# Designing an antibody Fv against a DUF1059 domain-containing protein

The target is a DUF1059 domain-containing protein: MARQYIDCREFPSDSKCSIAISADSQEELLEAAVQHAVAVHGAKDTPEFREEVRRSMHAGTPPLKVA

The starting Fv, with each chain numbered sequentially: VH: EVKLDETGGGLVQPGRPMKLSCVASGFSENINEMNWVRQSPEKGLEWVAQIIEGPAGSETYYSDSVKGRFTISRDDSKSSVYLQMNNLRVEDMGIYYCTGATITSFYWGQGTSVTVSS VL: DVVMTQTPLSLPVSLGDQASISCRSSQSVLHSNGVNYLRWYLQKPGQSPKVLIYKASRRLSGVPDRFSGSGSGTDFTLKISRVEAEDLGVYFCSQTVTKERTFGGGTKLEIK

Predicted starting complex, target first:
């Protein structure tokens, strides 16, 4: 399984969050990202939200600057 | 369907109060930041007030034009946000929108009209 | 307050034309996290504003790819590559880098 990441800088929220999370396992990445979103961004842990997080995953490592 | 519904607008005399309500429905995420924004022909779009959920509870913020007169609040058991407007002035009239953001999108209600007239 | 200035105030076009709208802010909207907190909205007649572009260049889900945003700091542009009838209305820019979020005065996109 190739390394993947989630980057808060690319999401719609006006949050100034700059956290990016990387893992070699999609399951590890999903769990960490969901916990972060619940704790920091007020998200609810639902199947629908988990699927949105999966769709937001990128291969590789987070870029230094967002596009 | 995800939506925000504003109610409570109407005609009011200067100096009198009015309370607006915004009901959130259909959301699969918490909306931890809610705003009121108003629109008038003279001033365009103006931010009015914000309520944010933080670790120490709700935080509220107001534009200078409404500080001391308006109060934003929320009742999570009713999925509602309110704007209590006291001592209304003619320059407060316009369409008031409830707006919010989730981590995945932005939402605006349809607006409720506030007319301040003698 | 951060003053947002849009040009032009009115933009008459023929269907199929490219349209370009400018937004300038009195202070930088680029945050230390590297993100420009700049949104574009479309308000169609009788409707509330709807977000098209957030963080200067990112299209909200469901927004056609003929809309593109660019710029950084204080100067921003919205482009519509081929104007369709459903694109008519008033476009606003807005900054959310400060707590007192502010809006541009609007640009009316209308048929010649």
């Amino acid at each position: 399984m190739a390394r993947q990441y989630i980057d808060c800088r690319e999401f719609p929220s006006d949050s100034k969050c700059s956290i990016a999370i990387s893992a070699d396992s999609q399951e590890e990445l999903l769990e960490a990202a969901v916990q972060h979103a619940v704790a920091v961004h007020g998200a609810k842990d639902t199947p629908e939200f988990r699927e949105e997080v999966r769709r937001s995953m990128h291969a590789g490592t987070p870029p230094l600057k967002v596009a | 369907e995800v939506k925000l519904d504003e109610t409570g607008g109407g005609l009011v005399q200067p100096g009198r109060p009015m309370k607006l309500s915004c009901v959130a429905s259909g959301f699969s995420e918490n909306i931890n930041e809610m705003n009121w924004v108003r629109q008038s022909p003279e001033k365009g779009l103006e931010w009015v007030a914000q309520i944010i959920e933080g670790p120490a509870g709700s935080e509220t913020y107001y534009s200078d034009s409404v500080k001391g007169r308006f109060t934003i609040s929320r009742d999570d058991s009713k999925s509602s946000v309110y704007l209590q407007m006291n001592n209304l002035r003619v320059e407060d009239m316009g369409i008031y929108y409830c707006t919010g953001a989730t981590i995945t999108s932005f939402y605006w209600g349809q607006g409720t009209s506030v007319t301040v007239s003698s | 307050d951060v003053v947002m200035t849009q040009t032009p105030l009115s933009l008459p076009v023929s269907l199929g034309d490219q349209a370009s709208i400018s937004c300038r802010s009195s202070q930088s909207v680029l945050h230390s996290n590297g993100v420009n907190y700049l949104r574009w909205y479309l308000q169609k007649p009788g409707q509330s504003p709807k977000v098209l572009i957030y963080k200067a260049s990112r299209r909200l889900s469901g927004v056609p790819d003929r809309f593109s945003g660019s710029g950084s700091g204080t100067d921003f542009t919205l482009k519509i590559s081929r104007v369709e009838a459903e694109d008519l209305g008033v476009y606003f820019c807005s900054q959310t880098v400060t707590k007192e979020r502010t809006f541009g005065g609007g640009t009316k996109l209308e048929i010649k």

All structures and outcomes here come from computational predictions of the interface, not from measurements.

## Design 1

Putting leucine in place of heavy Asn32 and arginine in place of heavy Glu53 increases predicted affinity. Asn32 only grazed the target, whereas leucine's nonpolar branch rests against target His41 and Ala43. Arg53 donates a hydrogen bond to the backbone of target Gly42, where glutamate had no steady contact. Either could be responsible, and both carry forward into the parent, the best design so far.

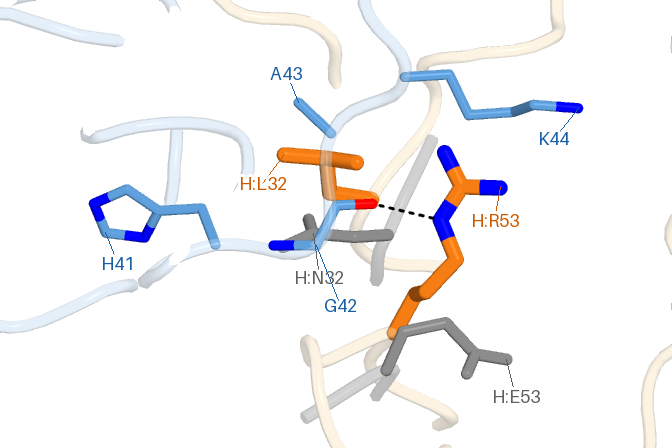
Heavy Leu32 and Arg53 near target His41 to Lys44, with old side chains gray, new ones orange and the target blue. The close-ups each come from a single predicted structure, whose polar contacts are dashed; a bond that most other predictions lack is treated as absent in the text.

## Design 2

All told, the variant with leucine in place of heavy Ser105 and glutamate in place of light Tyr37 is predicted to bind far more weakly. Tyr37 lay against target Asp14 and Lys16 and hydrogen-bonded to the Ser15 backbone. Glutamate loses that bond and brings negative charge beside Asp14, a likely penalty. Heavy position 105 stays marginal, and the parent stands.

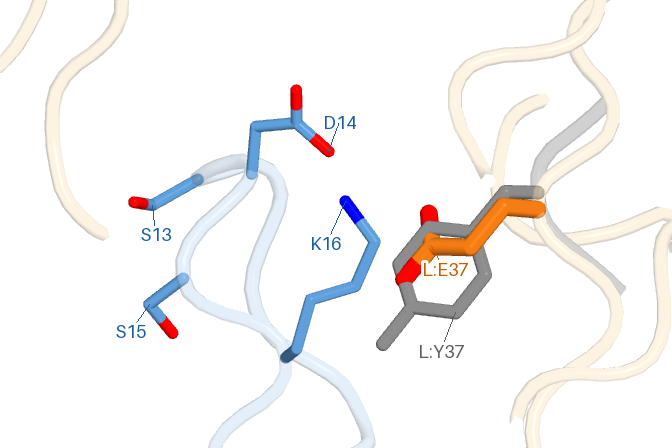
Glutamate in place of light Tyr37, beside target Ser13 to Lys16.

## Design 3

The thing to know about proline in place of heavy Glu33, arginine in place of light Asn33 and phenylalanine in place of light Arg39 is that together they greatly weaken the modelled interaction. Proline gives up hydrogen bonds to target Ser13 and Asp14, and phenylalanine cannot keep the Asp14 salt bridge. Arg33 bonds to target Ser18 instead of the Lys16 backbone. The pose also shifts, making blame hard to assign.

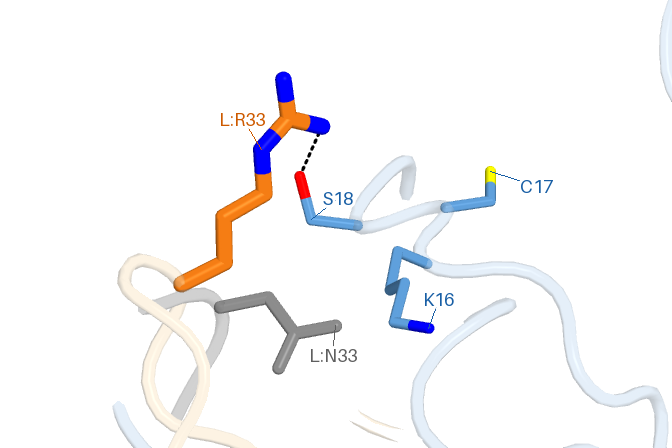
Arginine in place of light Asn33, near target Lys16, Cys17 and Ser18.

## Design 4

Using asparagine in place of both heavy Thr102 and light Gly34, with serine in place of light Arg101, leaves predicted affinity about the same. Both asparagines remain at the fringe. Serine drops the salt bridge to target Asp14, which suggests that Arg101 is dispensable, perhaps because light Arg39 also pairs with that charge. The parent stays.

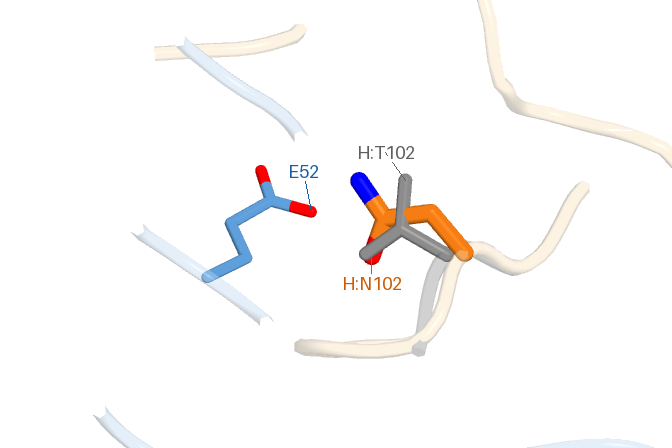
Asparagine in place of heavy Thr102, near target Glu52.

## Design 5

With tyrosine in place of both heavy Thr102 and light Arg101, the variant is expected to bind more weakly. Tyr102 leans on target Glu52, while heavy Thr104 loses its contact there. Tyr101 trades the target Asp14 salt bridge for a hydrogen bond. Losing that bridge was tolerated before, so ring bulk may be the trouble.

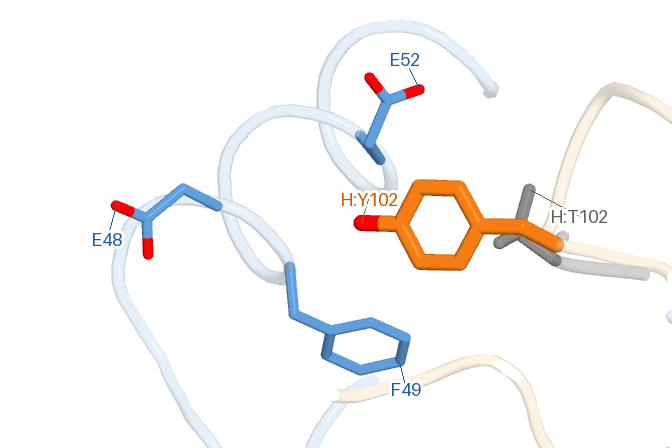
Tyrosine in place of heavy Thr102, near target Glu48, Phe49 and Glu52.

## Design 6

Glycine in place of heavy Leu32, valine in place of heavy Ala101 and isoleucine in place of light Tyr37 greatly weaken the predicted interaction. Valine gains contact with target Pro12 and Ser13, but glycine abandons His41 and Ala43. Isoleucine, shorter than tyrosine and lacking a hydroxyl, no longer holds target Asp14 to Lys16. These losses probably outweigh the gain.

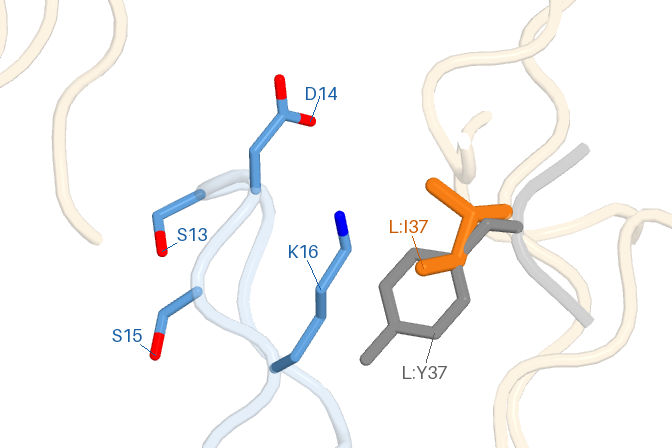
Isoleucine in place of light Tyr37, beside target Ser13 to Lys16.

## Design 7

Putting histidine in place of both light Val35 and light Tyr37 sharply decreases computed affinity. His35 keeps valine's contact with target Arg9, adds a bond to its backbone and reaches Val66. His37 still meets target Lys16 but loses Asp14 and the Ser15 bond, so a smaller ring appears to be a poor stand-in for tyrosine.

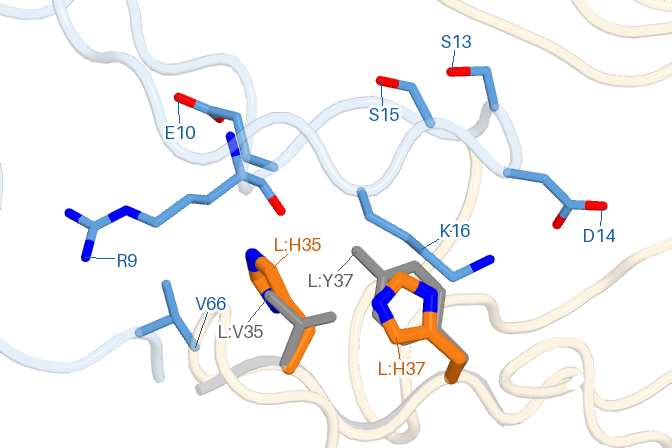
Histidines in place of light Val35 and Tyr37, near target Arg9, Asp14, Lys16 and Val66.

## Design 8

The variant with glutamate in place of light Val35, serine in place of light Tyr37 and phenylalanine in place of light Lys55 is predicted to bind far more weakly. Glu35 leaves target Arg9 for Val66, and serine hardly reaches Lys16. Lysine's amine had bonded to the backbone of target Arg9, Phe11 and Ser13, something phenylalanine's ring cannot do. Each replacement could contribute.

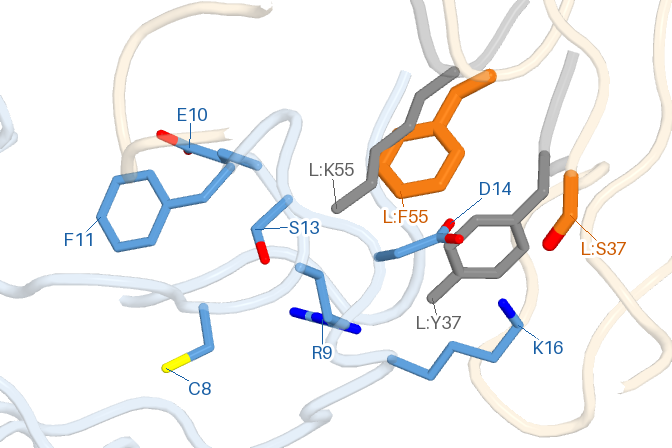
Phenylalanine in place of light Lys55 and serine in place of light Tyr37, near target Arg9, Phe11 and Lys16.

## Design 9

Leucine in place of heavy Arg53, arginine in place of light Tyr54 and proline in place of light Ser57 weaken the modelled interaction. Leucine forfeits the bond to target Gly42. Arg54, a framework residue, still bonds to the target Glu10 backbone and touches Pro12, but loses Phe11, which may prefer an aromatic neighbor. Proline, like serine, only brushes target Ala67.

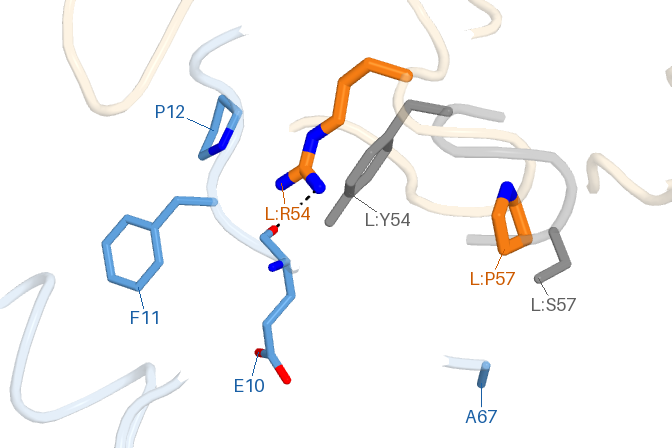
Arginine in place of light Tyr54 and proline in place of light Ser57, near target Glu10 to Pro12 and Ala67.

## Design 10

Threonine in place of heavy Ala101, isoleucine in place of heavy Phe106 and tyrosine in place of light Val97 increase predicted affinity. Thr101 settles against target Pro12, which alanine only skimmed, and Ile106 preserves phenylalanine's contact there. Tyr97 lies along target Lys16 and takes over a backbone hydrogen bond from light Thr96. Closer fit around these target residues may explain the gain, and all three replacements join the parent.

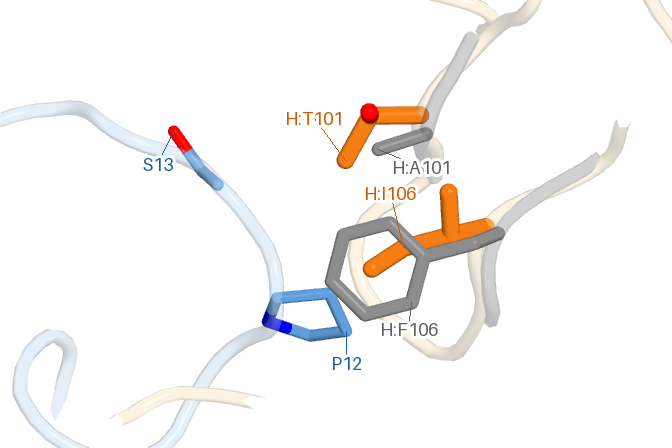
Threonine in place of heavy Ala101 and isoleucine in place of heavy Phe106, near target Pro12 and Ser13.

## Design 11

All told, the variant with aspartate in place of heavy Glu29 and lysine in place of heavy Gly54 is expected to bind about as well as the parent, which stays. Before and after, position 29 only grazes target Lys44 and Thr46, and position 54 skims Gly42, so little seems to be at stake.

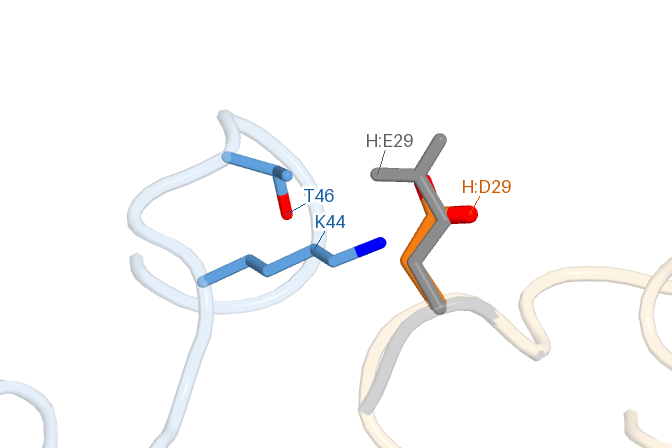
Aspartate in place of heavy Glu29, near target Lys44 and Thr46.

## Design 12

Proline in place of light Ser57 and asparagine in place of light Arg101 leave the predicted interaction essentially alone. Proline swaps a hydrogen bond to the target Ala67 backbone for simple contact. The Arg101 salt bridge to target Asp14 again seems expendable, though a new one between heavy Asp76 and target Lys44 may compensate. Neither replacement is kept.

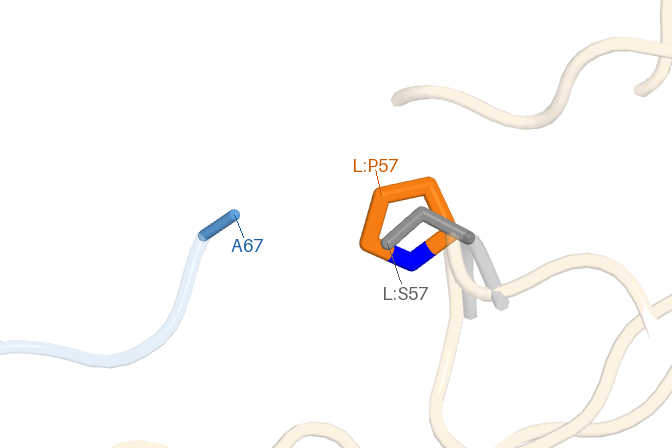
Proline in place of light Ser57, beside target Ala67.

## Design 13

Using threonine in place of heavy Arg53, histidine in place of light Asn33 and phenylalanine in place of light Lys55 sharply decreases modelled affinity. They give up hydrogen bonds to the target backbone at Gly42, at Lys16, and at Arg9, Phe11 and Ser13, respectively. Phe55 does lie against target Glu10 to Pro12, but touching this loop seems a poor substitute for bonding to it.

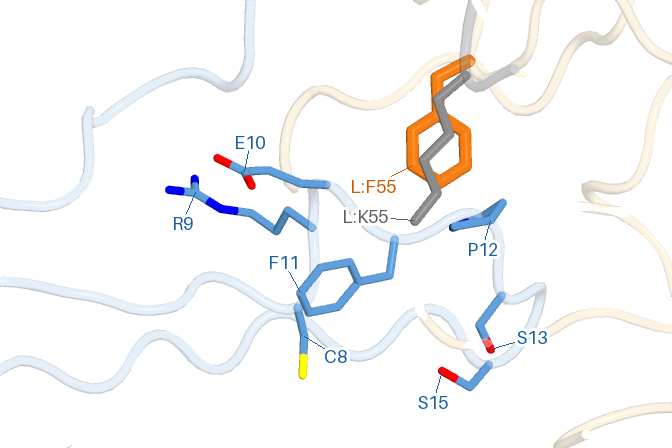
Phenylalanine in place of light Lys55, near target Arg9 to Ser13.

## Design 14

With tyrosine in place of heavy Ile103, tryptophan in place of light Tyr37 and threonine in place of light Leu60, the variant is predicted to bind far more weakly. Tyr103 keeps target Phe49 and Val53, reaches Phe11 and Ala37, and loses Glu52. Trp37 covers target Asp14 and Lys16 but lacks the Ser15 bond, and nearby light-chain bonds disappear too, possibly disturbed by its bulk. Thr60 loses only a faint touch on target Pro12.

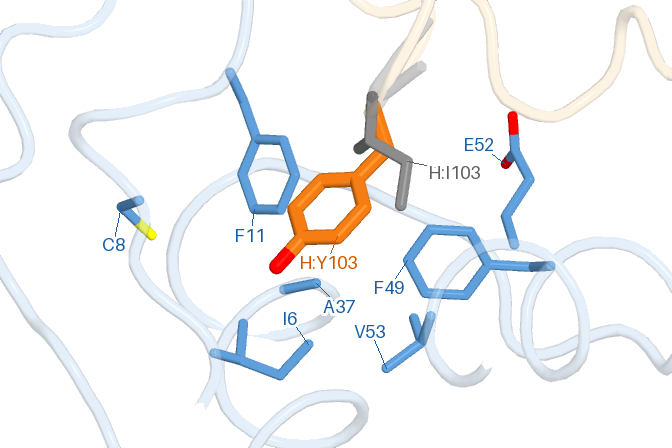
Tyrosine in place of heavy Ile103, among target Phe11, Ala37, Phe49 and Val53.

## Design 15

Leucine in place of heavy Ile103, aspartate in place of light Lys99 and lysine in place of light Arg101 strengthen the predicted interaction. Leucine retains target Phe49, Glu52 and Val53 and adds Phe11, so its branching may better suit this largely hydrophobic patch. Position 99 stays clear of the target. Lys101 loses the salt bridge to target Asp14, while heavy Gln50 gains a hydrogen bond there. The three enter the parent together, their separate effects unknown.

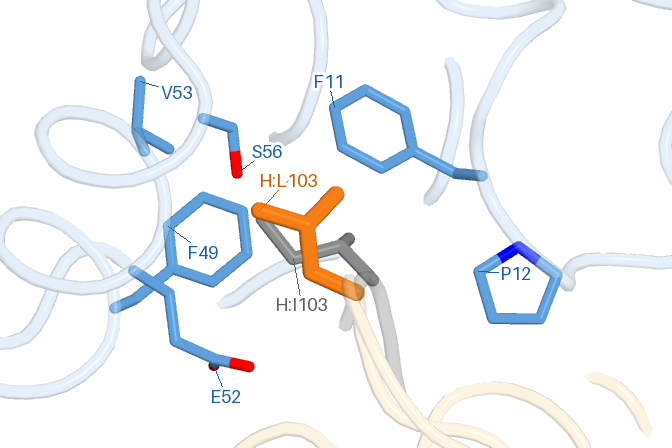
Leucine in place of heavy Ile103, among target Phe11, Phe49, Glu52 and Val53.

## Design 16

Glutamine in place of heavy Leu103, glycine in place of light Arg39 and asparagine in place of light Thr96 decrease computed affinity. Polar glutamine keeps target Phe11 and Phe49 but loses Glu52 and Val53. Glycine removes the target Asp14 salt bridge and a Pro12 backbone bond, although light Lys101 now pairs with Asp14. Asn96 preserves threonine's Asp14 bond, making the other two likelier causes.

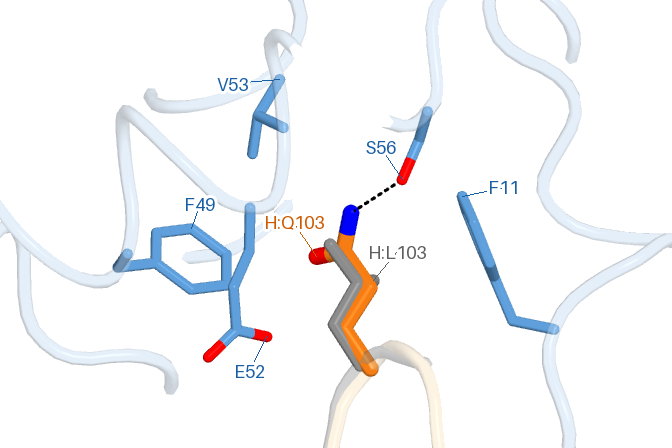
Glutamine in place of heavy Leu103, near target Phe11, Phe49 and Val53.

## Design 17

The variant with leucine in place of heavy Asn30, lysine in place of heavy Gly54 and aspartate in place of heavy Ser58 is expected to bind about as before. Leucine keeps target Phe49 and trades Ala43 and the Lys44 backbone bond for contact with Glu48, apparently an even exchange. Positions 54 and 58 have little or no contact. The parent stays.

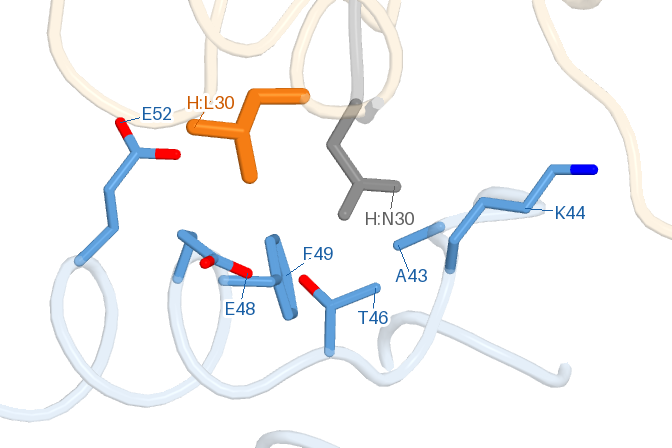
Leucine in place of heavy Asn30, near target Lys44, Glu48 and Phe49.

## Design 18

Aspartate in place of heavy Glu29 and leucine in place of heavy Asn30 leave the modelled interaction about the same. Aspartate keeps the salt bridge that Glu29 makes to target Lys44 in this parent, and leucine again favors Glu48 and Phe49. As in Design 17, heavy Arg53 loses its bond to target Gly42 without evident cost. Neither replacement is kept.

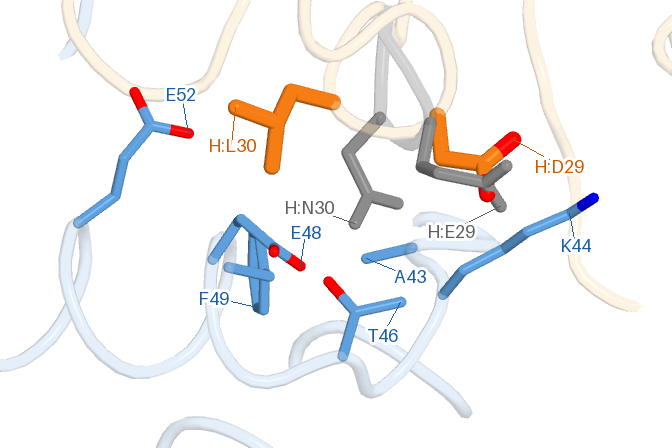
Aspartate in place of heavy Glu29 and leucine in place of heavy Asn30, near target Lys44, Glu48 and Phe49.

## What this target wants

The best overall is Design 15, confidently modelled and predicted to bind far better than the start: VH: EVKLDETGGGLVQPGRPMKLSCVASGFSENILEMNWVRQSPEKGLEWVAQIIRGPAGSETYYSDSVKGRFTISRDDSKSSVYLQMNNLRVEDMGIYYCTGTTLTSIYWGQGTSVTVSS VL: DVVMTQTPLSLPVSLGDQASISCRSSQSVLHSNGVNYLRWYLQKPGQSPKVLIYKASRRLSGVPDRFSGSGSGTDFTLKISRVEAEDLGVYFCSQTYTDEKTFGGGTKLEIK

It carries heavy Leu32, Arg53, Thr101, Leu103 and Ile106, and light Tyr97, Asp99 and Lys101.

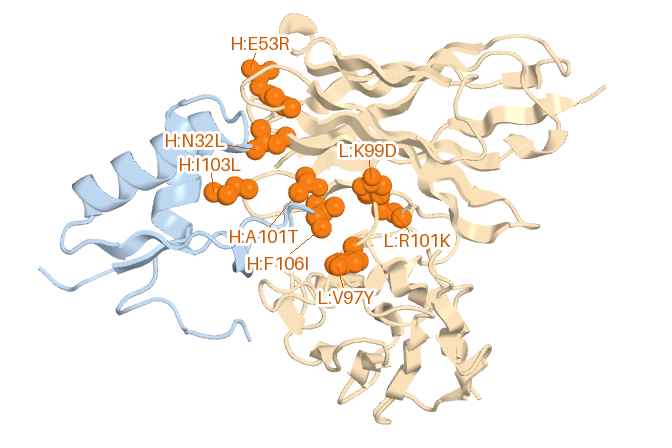
The final complex, with the target pale blue, the binder pale orange and changed side chains as orange spheres.

Replacements came in groups, so individual roles are inferred. The predictions favor a light chain that grips the target from Arg9 to Lys16 with hydrogen bonds: Tyr37 to the Ser15 backbone, Lys55 to the backbone around Arg9 and Phe11, Asn33 to the Lys16 backbone, and positively charged Arg39 at Asp14. Aromatic Tyr54 and Tyr97 add contact with target Phe11 and Lys16.

On the heavy chain, they favor leucine at 103 against target Phe11, Phe49 and Val53, branched side chains at 101 and 106 against Pro12, and Leu32 with Arg53 near His41 to Ala43. Heavy positions 29, 30 and 54 and light 57 tolerate the replacements tried, and light 101 needs no salt bridge.

The predictions disfavor replacing light Tyr37, even with another ring, adding negative charge there beside target Asp14, removing light Arg39, and trading light Lys55's backbone bonds for a hydrophobic ring.